# Editing a nanobody against a bacterial thioredoxin family protein

Target, a bacterial thioredoxin family protein: MRKNGFTFLIFLLSILLFTSKGYAGELKWEHSAVSAFFKAMSEKKKIVLFVGRDECGQCRYMRTQVFESEKPAVKNLLKERFVLWFGDVDQDTDWRPVAHGLSEIPLPLICLIDPDSGNVYEDRTTGIQHGPEFYARLLKHASNEKKPGPSSSTGMSQAE

Starting nanobody: QVQLVESGGGLVQAGGSLRLSCAASGNIGDFYIVGWYRQTPGSQRELVATIALRRGSNAGNTNYVDSVKGRFTISGDNAKNTVYLQMSSLKPEDTAVYYCNLLDFDLERDRITSYWGQGTQVTVSS

Predicted complex (target, then binder):
């Protein structure tokens, strides 16, 4: 007969893990370039910038069917390896420089940014990406486990 | 282009203070973020503090990593194109090369450009 409350607690925790799928919870979004870059630099992570609006069907698809999908692979990778930055096209302007060279921006705009480098333009897309393709895209950026110290060169700018 | 020069490093005893300067020359855009970073040999560069500034204003949003909160203060002086890191209550673990970084969010040209200084050594003796 189990009289140990610790044993019952372990059993109940097991049930919770099965029903909750661990802690793939709500993703946390930064709402400014300042907070996104600060967090990414301090946590040594890259940034996913998502530019969109509430009344955008493709934006809703990305949020609900890709980022917050019941299949947790994308969500877990985002939570563990990236800082998420939402640029609201109706409320914010600080995302605009990341869109440099784009004359029109079909929503959503999705950018992968390395805050340590001067090259913030190397991976940008417009429109949706389905889960498997987006996961592969994230893996490409998450495979860099360490960065060297910054270059001492002031000529590392990507502006031309 | 923008060039950054750090100064103000040196040797100081634990509990002491230093003020680092990051002087920017050249044409900076309308909005920019200056960060102070530090690095010890064999380690990756670590963020210390940031300030977000608009052209013509010294007031800006500041952020600090937990290990320096209450001890370090970042501030800007737009008239001199300079950002400062006032370091107080220094500890031996603050010993590092300190770098400034400027992220220029040029809204007129829709560009982001990152600039780095060459660094200044801070050594805190016990």
């Amino acid at each position: 007969m189990r009289k140990n409350g610790f044993t019952f607690l372990i059993f109940l925790l097991s049930i919770l893990l099965f029903t909750s799928k661990g802690y793939a919870g709500e993703l946390k979004w930064e709402h400014s370039a300042v907070s996104a870059f600060f967090k990414a630099m301090s946590e040594k992570k890259k940034i996913v910038l998502f530019v969109g609006r509430d009344e955008c069907g493709q934006c809703r698809y990305m949020r609900t069917q890709v980022f917050e999908s019941e299949k947790p692979a994308v969500k877990n990778l985002l939570k563990e390896r990236f800082v998420l930055w939402f640029g609201d096209v109706d409320q914010d302007t600080d995302w605009r420089p990341v869109a440099h060279g784009l004359s029109e921006i079909p929503l959503p705009l999705i950018c992968l940014i390395d805050p340590d480098s001067g090259n913030v333009y190397e991976d940008r897309t417009t429109g949706i990406q389905h889960g498997p393709e987006f996961y592969a895209r994230l893996l490409k950026h998450a495979s860099n486990e360490k960065k060297p110290g910054p270059s001492s060169s002031t000529g590392m700018s990507q502006a031309e | 282009q923008v060039q950054l020069v750090e100064s103000g490093g040196g040797l100081v005893q634990a509990g002491g203070s230093l003020r680092l300067s990051c002087a920017a020359s050249g044409n900076i855009g309308d909005f920019y973020i200056v960060g102070w970073y530090r690095q010890t040999p064999g380690s990756q560069r670590e963020l210390v503090a940031t300030i977000a500034l608009r052209r013509g204003s010294n007031a800006g949003n500041t952020n600090y990593v937990d290990s320096v909160k209450g001890r370090f203060t970042i501030s800007g002086d737009n008239a001199k194109n300079t950002v400062y890191l006032q370091m107080s209550s220094l500890k031996p673990e603050d010993t590092a090369v300190y770098y400034c970084n400027l992220l220029d969010f040029d809204l007129e040209r829709d560009r982001i450009t990152s600039y780095w200084g060459q660094g200044t050594q801070v050594t805190v003796s016990s």

The site ran across helical residues of the target, including Val34, Phe37, Phe38, Met41 and Pro97, and onto loops around His100, Val120 and Pro150. The nanobody met it with all three CDR loops and part of its framework. Numbering is sequential along each chain and follows no antibody scheme. All structures and binding outcomes here were computed, and none came from an assay.

## 1. L103D

Leu103, in the binder's CDR3, rested against the target's Phe37. L103D yielded a binder predicted to grip far less firmly than the starting design, which remained the current lead. The mutant could not be placed reliably. Burying a carboxylate against an aromatic face probably cost hydration with nothing in return.

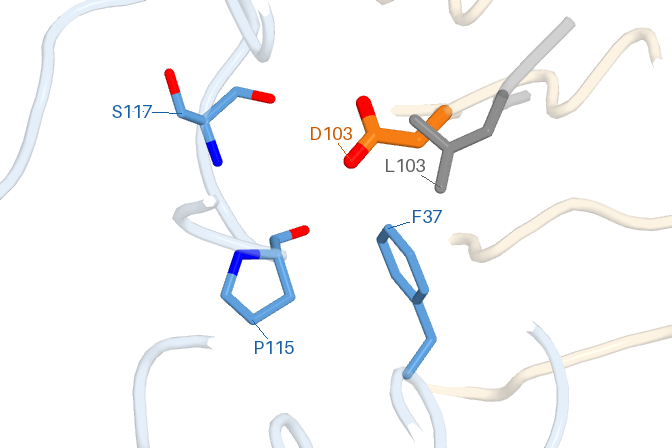
L103D near the target's Phe37, Pro115 and Ser117, with the old side chain in gray, the new one in orange and target residues in blue. These views use one predicted model apiece and draw its polar contacts as dashes; a bond that most other predictions lack is treated as absent in the text.

## 2. F105H

The binder's Phe105, also in CDR3, lay against the target's Ala33, Phe37 and Pro97. With F105H, the binder was expected to bind less avidly than the current lead. No dependable complex emerged. Histidine's smaller, polar ring was probably a poor match for these nonpolar neighbours.

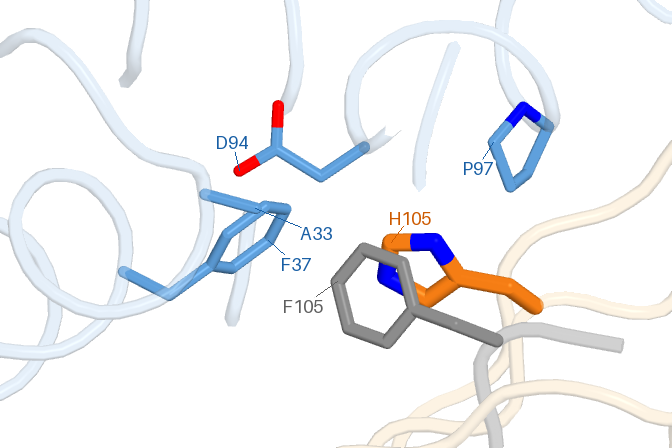
F105H with the target's Ala33, Phe37, Asp94 and Pro97.

## 3. I112L

Ile112 in the binder's CDR3 touched the target's Pro97 and Val120. In this model, I112L appeared to leave the binder better at binding, and the mutant became the current lead. Leu112 kept Pro97, lost Val120 and gained a backbone hydrogen bond to the target's Tyr121. Moving the side-chain branch away from the backbone may have let the loop settle closer.

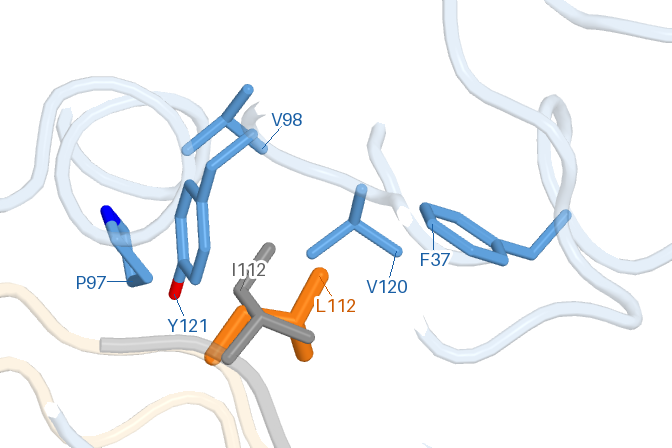
I112L with the target's Phe37, Pro97, Val120 and Tyr121.

## 4. F105W

This edit enlarged the binder ring that sat among the target's Ala33, Phe37 and Pro97. By the model's reckoning, the F105W mutant was a much weaker binder than the current lead. Yet Trp105 kept those partners, reached the target's Trp85 and Asp94, and hydrogen-bonded to the Asp94 backbone. The binder's Leu103 and Leu112 also picked up the target's Met41 and Phe37, respectively. These contacts did not explain the loss, though the larger ring may have strained the fit.

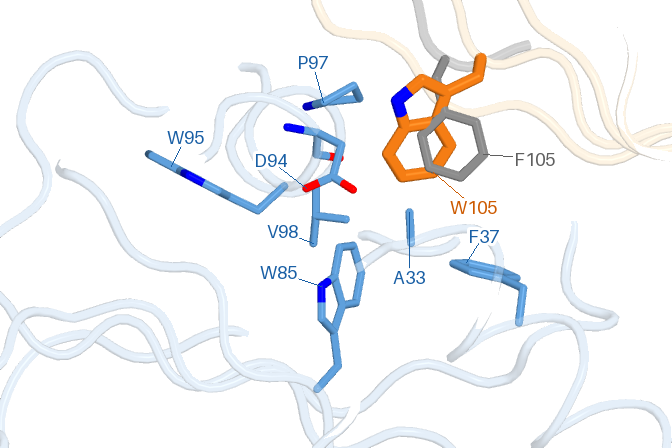
F105W with the target's Ala33, Phe37, Trp85, Asp94 and Pro97.

## 5. F105Y

F105Y added a hydroxyl to the binder's Phe105, at the same patch of target Ala33, Phe37 and Pro97. It yielded a binder predicted to grip far less firmly than the current lead. Its position on the target was uncertain. The patch may have offered the hydroxyl neither room nor a suitable partner.

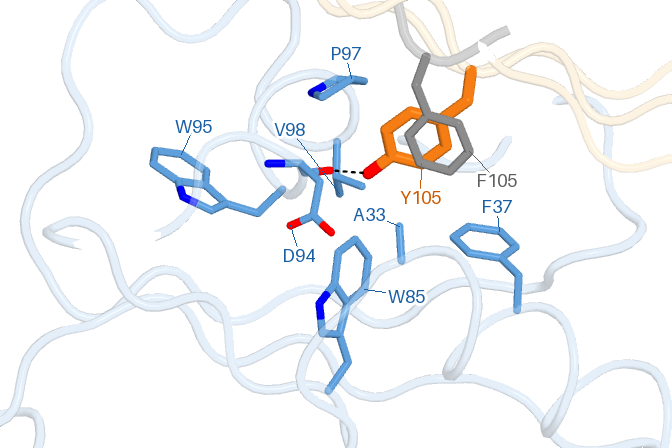
F105Y with the target's Ala33, Phe37, Trp85 and Pro97.

## 6. R111I and L112G

In CDR3, the binder's Arg111 leaned on the target's His100, while Leu112 touched Pro97 and made a backbone hydrogen bond to Tyr121. With R111I and L112G, the binder was expected to bind far less avidly than the current lead. The model settled on no arrangement. Glycine removed a nonpolar side chain and probably loosened the loop, but its effect could not be separated from that of losing arginine.

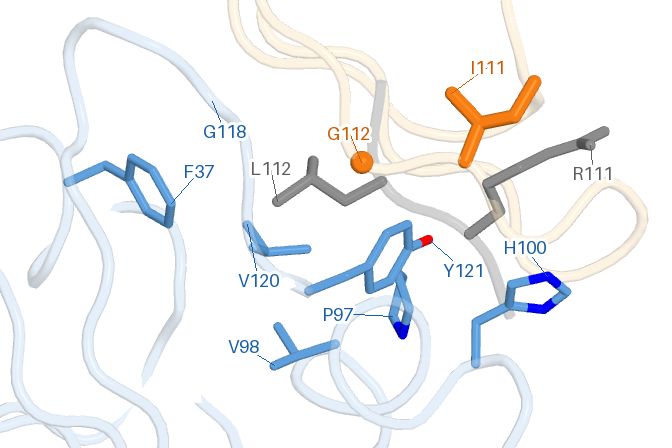
R111I and L112G with the target's Pro97, His100, Val120 and Tyr121.

## 7. F105V

Here a small branched side chain replaced the binder's Phe105 beside the target's Ala33, Phe37 and Pro97. In this model, F105V appeared to leave the binder much worse at binding than the current lead. No trustworthy pose was found. Valine was probably too short to span the patch; taken with the earlier mutants, this suggested that both shape and nonpolar character mattered.

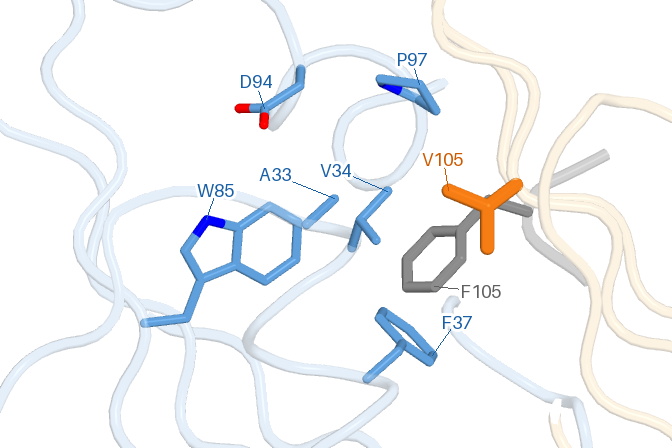
F105V with the target's Ala33, Val34, Phe37 and Pro97.

## 8. D110W

The binder's Asp110, in CDR3, formed a salt bridge with the target's Arg96 and a backbone hydrogen bond to His100. By the model's reckoning, the D110W mutant was a stronger binder, and it became the current lead. Trp110 spread over the target's Trp95, Arg96, Ala99 and Ile105, and added a main-chain hydrogen bond with His100. Elsewhere, the binder's Leu103 reached the target's Met41, and its Trp116 bonded to the target's Asp116 backbone. Burying a broad ring plausibly outweighed a salt bridge that had to compete with water.

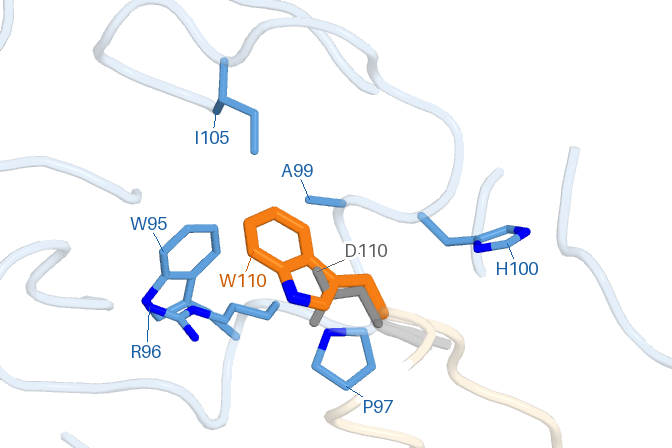
D110W with the target's Trp95, Arg96, Ala99, His100 and Ile105.

## 9. L107R and L112F

The binder's Leu107, in CDR3, touched the target's Pro97; its Leu112 met Pro97 and Val120, with backbone hydrogen bonds to Pro97 and Tyr121. L107R with L112F yielded a binder predicted to grip far less firmly than the current lead. The mutant had no reliable placement. A charge beside the proline or a rigid ring in leucine's space could each have been responsible.

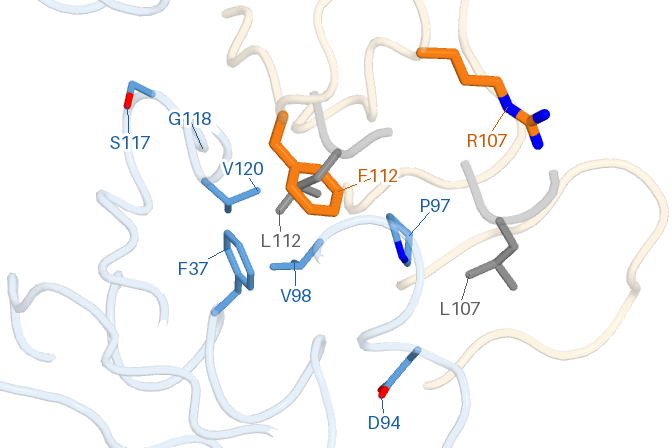
L107R and L112F with the target's Phe37, Asp94, Pro97 and Val120.

## 10. L107F and S114I

The binder's Leu107 lay on the target's Pro97, and Ser114, further along CDR3, only grazed the target's Asp116 and Ser117. With L107F and S114I, the binder was expected to bind more avidly, and this mutant became the current lead. Phe107 covered the target's Asp94 as well as Pro97, while Ile114 settled against Pro115 and Gly118. The binder's Trp110 lost the target's Trp95 and Ala99, along with its added bond to His100. Extra nonpolar coverage probably more than compensated, though neither edit could be credited alone.

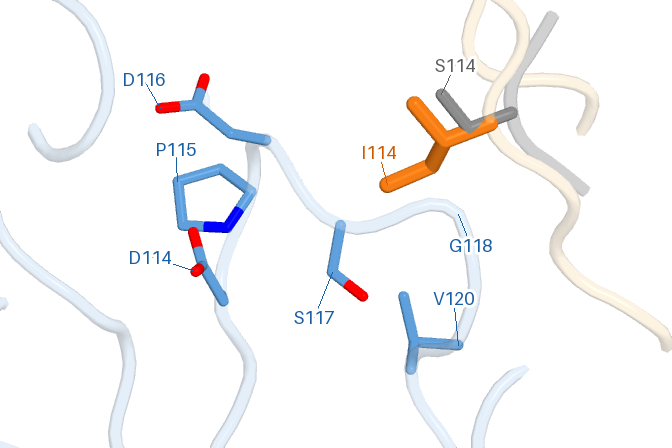
S114I with the target's Pro115, Asp116, Ser117 and Gly118.

## 11. F105W and F107S

The binder's Phe105 and Phe107 shared the target's Pro97, the former also touching Ala33 and Phe37, the latter Asp94. In this model, F105W with F107S appeared to leave the binder much worse at binding than the current lead. The complex was poorly defined. F105W had already fared badly alone, and serine probably uncovered surface without relieving that problem.

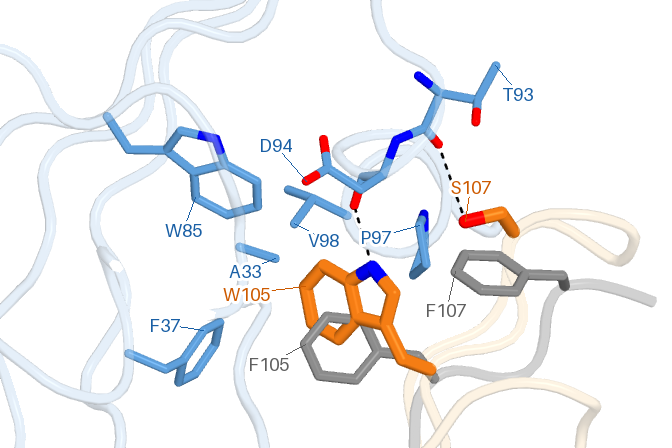
F105W and F107S with the target's Ala33, Phe37, Asp94 and Pro97.

## 12. A52F and R111H

Ala52, in the binder's CDR2, touched the target's Val34; its Arg111 hydrogen-bonded to the target's His100 and lay against His100 and Tyr121. By the model's reckoning, the A52F and R111H mutant was a much weaker binder than the current lead. Phe52 added the target's Phe38, while His111 kept His100 but lost Tyr121.

The pose shifted. The binder's Ile33 gained the target's Phe37, Phe38 and Met41, but its Tyr37, Leu47 and Phe105 lost Met41, Phe38 and Pro97, respectively. The new bulk in CDR2 may have levered the binder aside, although neither edit was isolated.

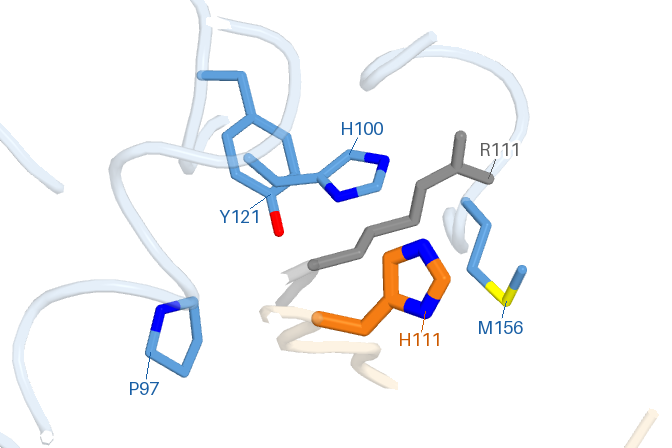
R111H with the target's Pro97, His100 and Tyr121.

## 13. D106N and F107Y

In CDR3, the binder's Asp106 just brushed the target's Pro97, and Phe107 lay over Asp94 and Pro97. D106N with F107Y yielded a binder predicted to grip far less firmly than the current lead. Both positions kept their contacts, and the binder's Trp110 even regained its extra main-chain bond with the target's His100. The contacts offered no explanation for the drop.

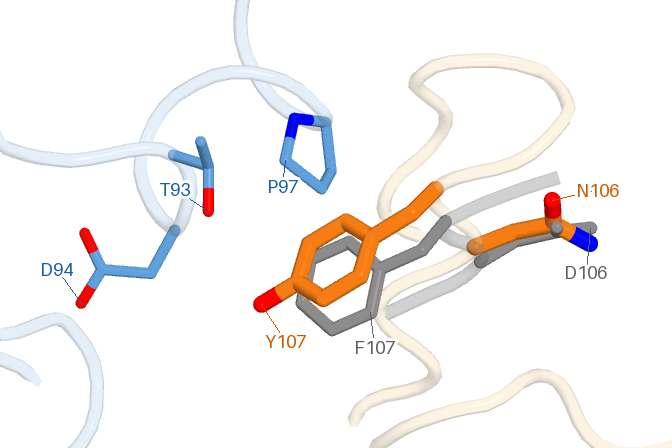
D106N and F107Y with the target's Thr93, Asp94 and Pro97.

## 14. L112W

The binder's Leu112 now nestled among the target's Phe37, Pro97 and Val120, with its backbone bond to Tyr121. With L112W, the binder was expected to bind far less avidly than the current lead. No credible docking emerged. The indole was probably too large for this space, consistent with the earlier mutant carrying phenylalanine here.

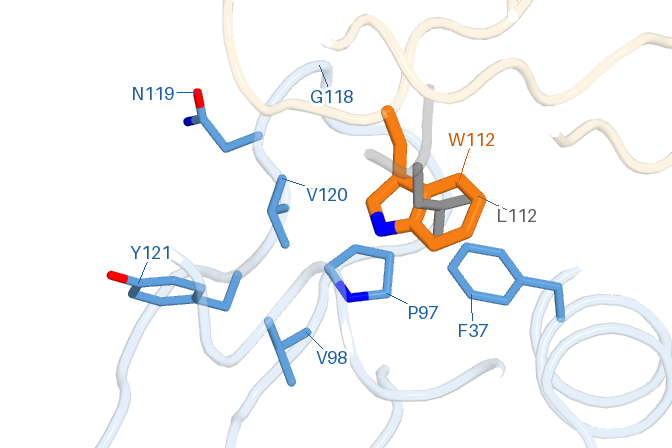
L112W with the target's Phe37, Pro97, Val120 and Tyr121.

## 15. R111S

The binder's Arg111 hydrogen-bonded to the target's His100 and stretched along His100 and Tyr121. In this model, R111S appeared to leave the binder worse at binding than the current lead. Ser111 lost both partners and touched only Ala159, near the target's C-terminus. Arginine's reach, with its hydrogen-bonding tip, was probably what suited this position.

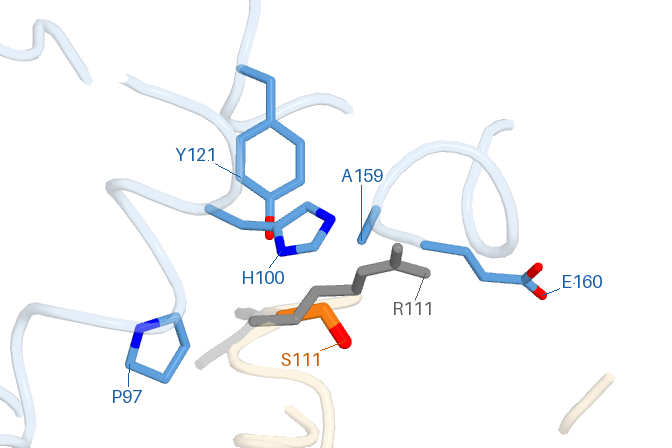
R111S with the target's His100, Tyr121 and Ala159.

## 16. L103D

L103D was made again, now with the binder's Leu103 touching both Phe37 and Met41 of the target. By the model's reckoning, the mutant was a much weaker binder than the current lead. Asp103 stayed beside Phe37 but lost Met41. The gains elsewhere in CDR3 apparently could not offset a charge on this hydrophobic surface.

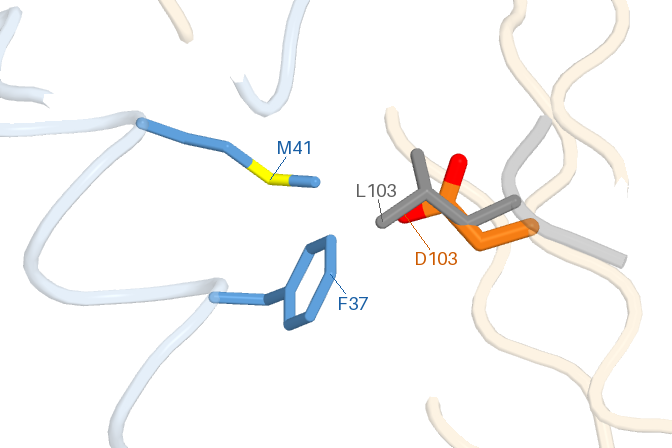
L103D with the target's Phe37 and Met41.

## 17. I33D

Ile33, in the binder's CDR1, sat against the target's Val34. I33D yielded a binder predicted to grip far less firmly than the current lead. It adopted a different pose, with Asp33 close to the target's like-charged Asp94. Losing the nonpolar contact may have unseated the binder, and repulsion probably counted against the new arrangement.

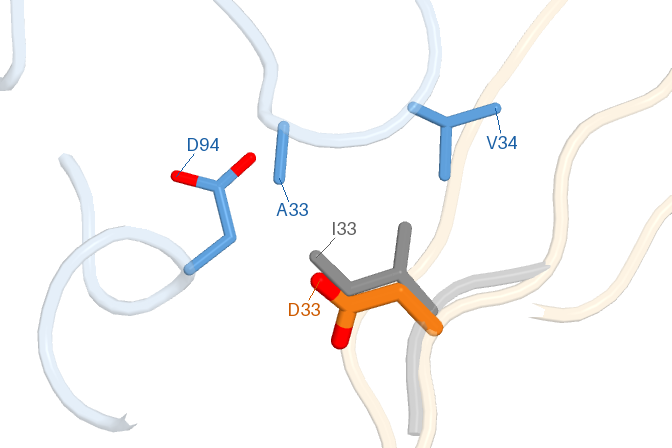
I33D with the target's Ala33, Val34 and Asp94, with the old binder laid onto the new pose.

## 18. W110I and L112M

The binder's Trp110 lay against the target's Arg96 and Pro97, and Leu112 against Phe37, Pro97 and Val120. With W110I and L112M, the binder was expected to bind less avidly than the current lead. Ile110 kept Arg96 but lost Pro97, while Met112 kept leucine's partners and added the target's Val98. The backbone bonds to the target's His100 and Tyr121 survived. Either the smaller surface of isoleucine or the flexibility of methionine could have caused the loss.

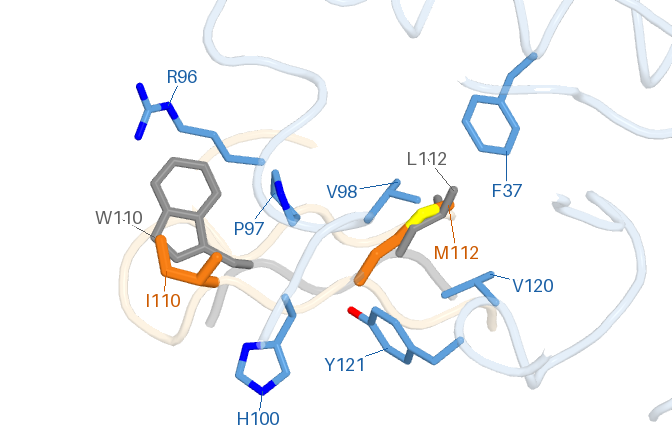
W110I and L112M with the target's Phe37, Arg96, Pro97, Val98 and Val120.

## The final design

The best design was mutant 10, which carried L107F, D110W, I112L and S114I, all in CDR3. It was predicted to bind far better than the starting nanobody, with moderate confidence in the modelled interface.

Final sequence: QVQLVESGGGLVQAGGSLRLSCAASGNIGDFYIVGWYRQTPGSQRELVATIALRRGSNAGNTNYVDSVKGRFTISGDNAKNTVYLQMSSLKPEDTAVYYCNLLDFDFERWRLTIYWGQGTQVTVSS

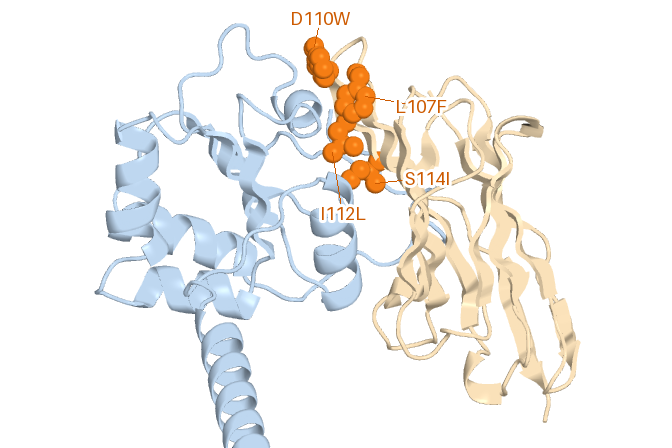
The whole final complex, with the target in pale blue, the binder in pale orange and side chains that differ from the start as orange spheres.

## What this target wants from a binder

The predictions favored nonpolar side chains of closely matched size around the target's Phe37 and Pro97. In the binder, that meant leucine at 103, phenylalanine at 105 and leucine at 112. Larger nonpolar residues were favored nearby: tryptophan at 110, against the target's Arg96, and, as a pair, phenylalanine at 107 and isoleucine at 114. Arginine suited binder position 111, reaching the target's His100 and Tyr121, to which the loop also made backbone hydrogen bonds.

Outside CDR3, the predictions favored keeping the binder's Ile33 against the target's Val34. Among the unedited binder residues, Tyr37, Leu47, Thr50 and Asn63 covered the target's Phe38 and Met41, and Trp116 met Pro150.

The predictions argued against aspartate at binder positions 33 and 103, every replacement tried at 105, tryptophan at 112 and serine at 111. Bulk at 52 and polar residues at 107 were suspect, but appeared only alongside other edits. Extra contacts alone did not ensure stronger predicted binding.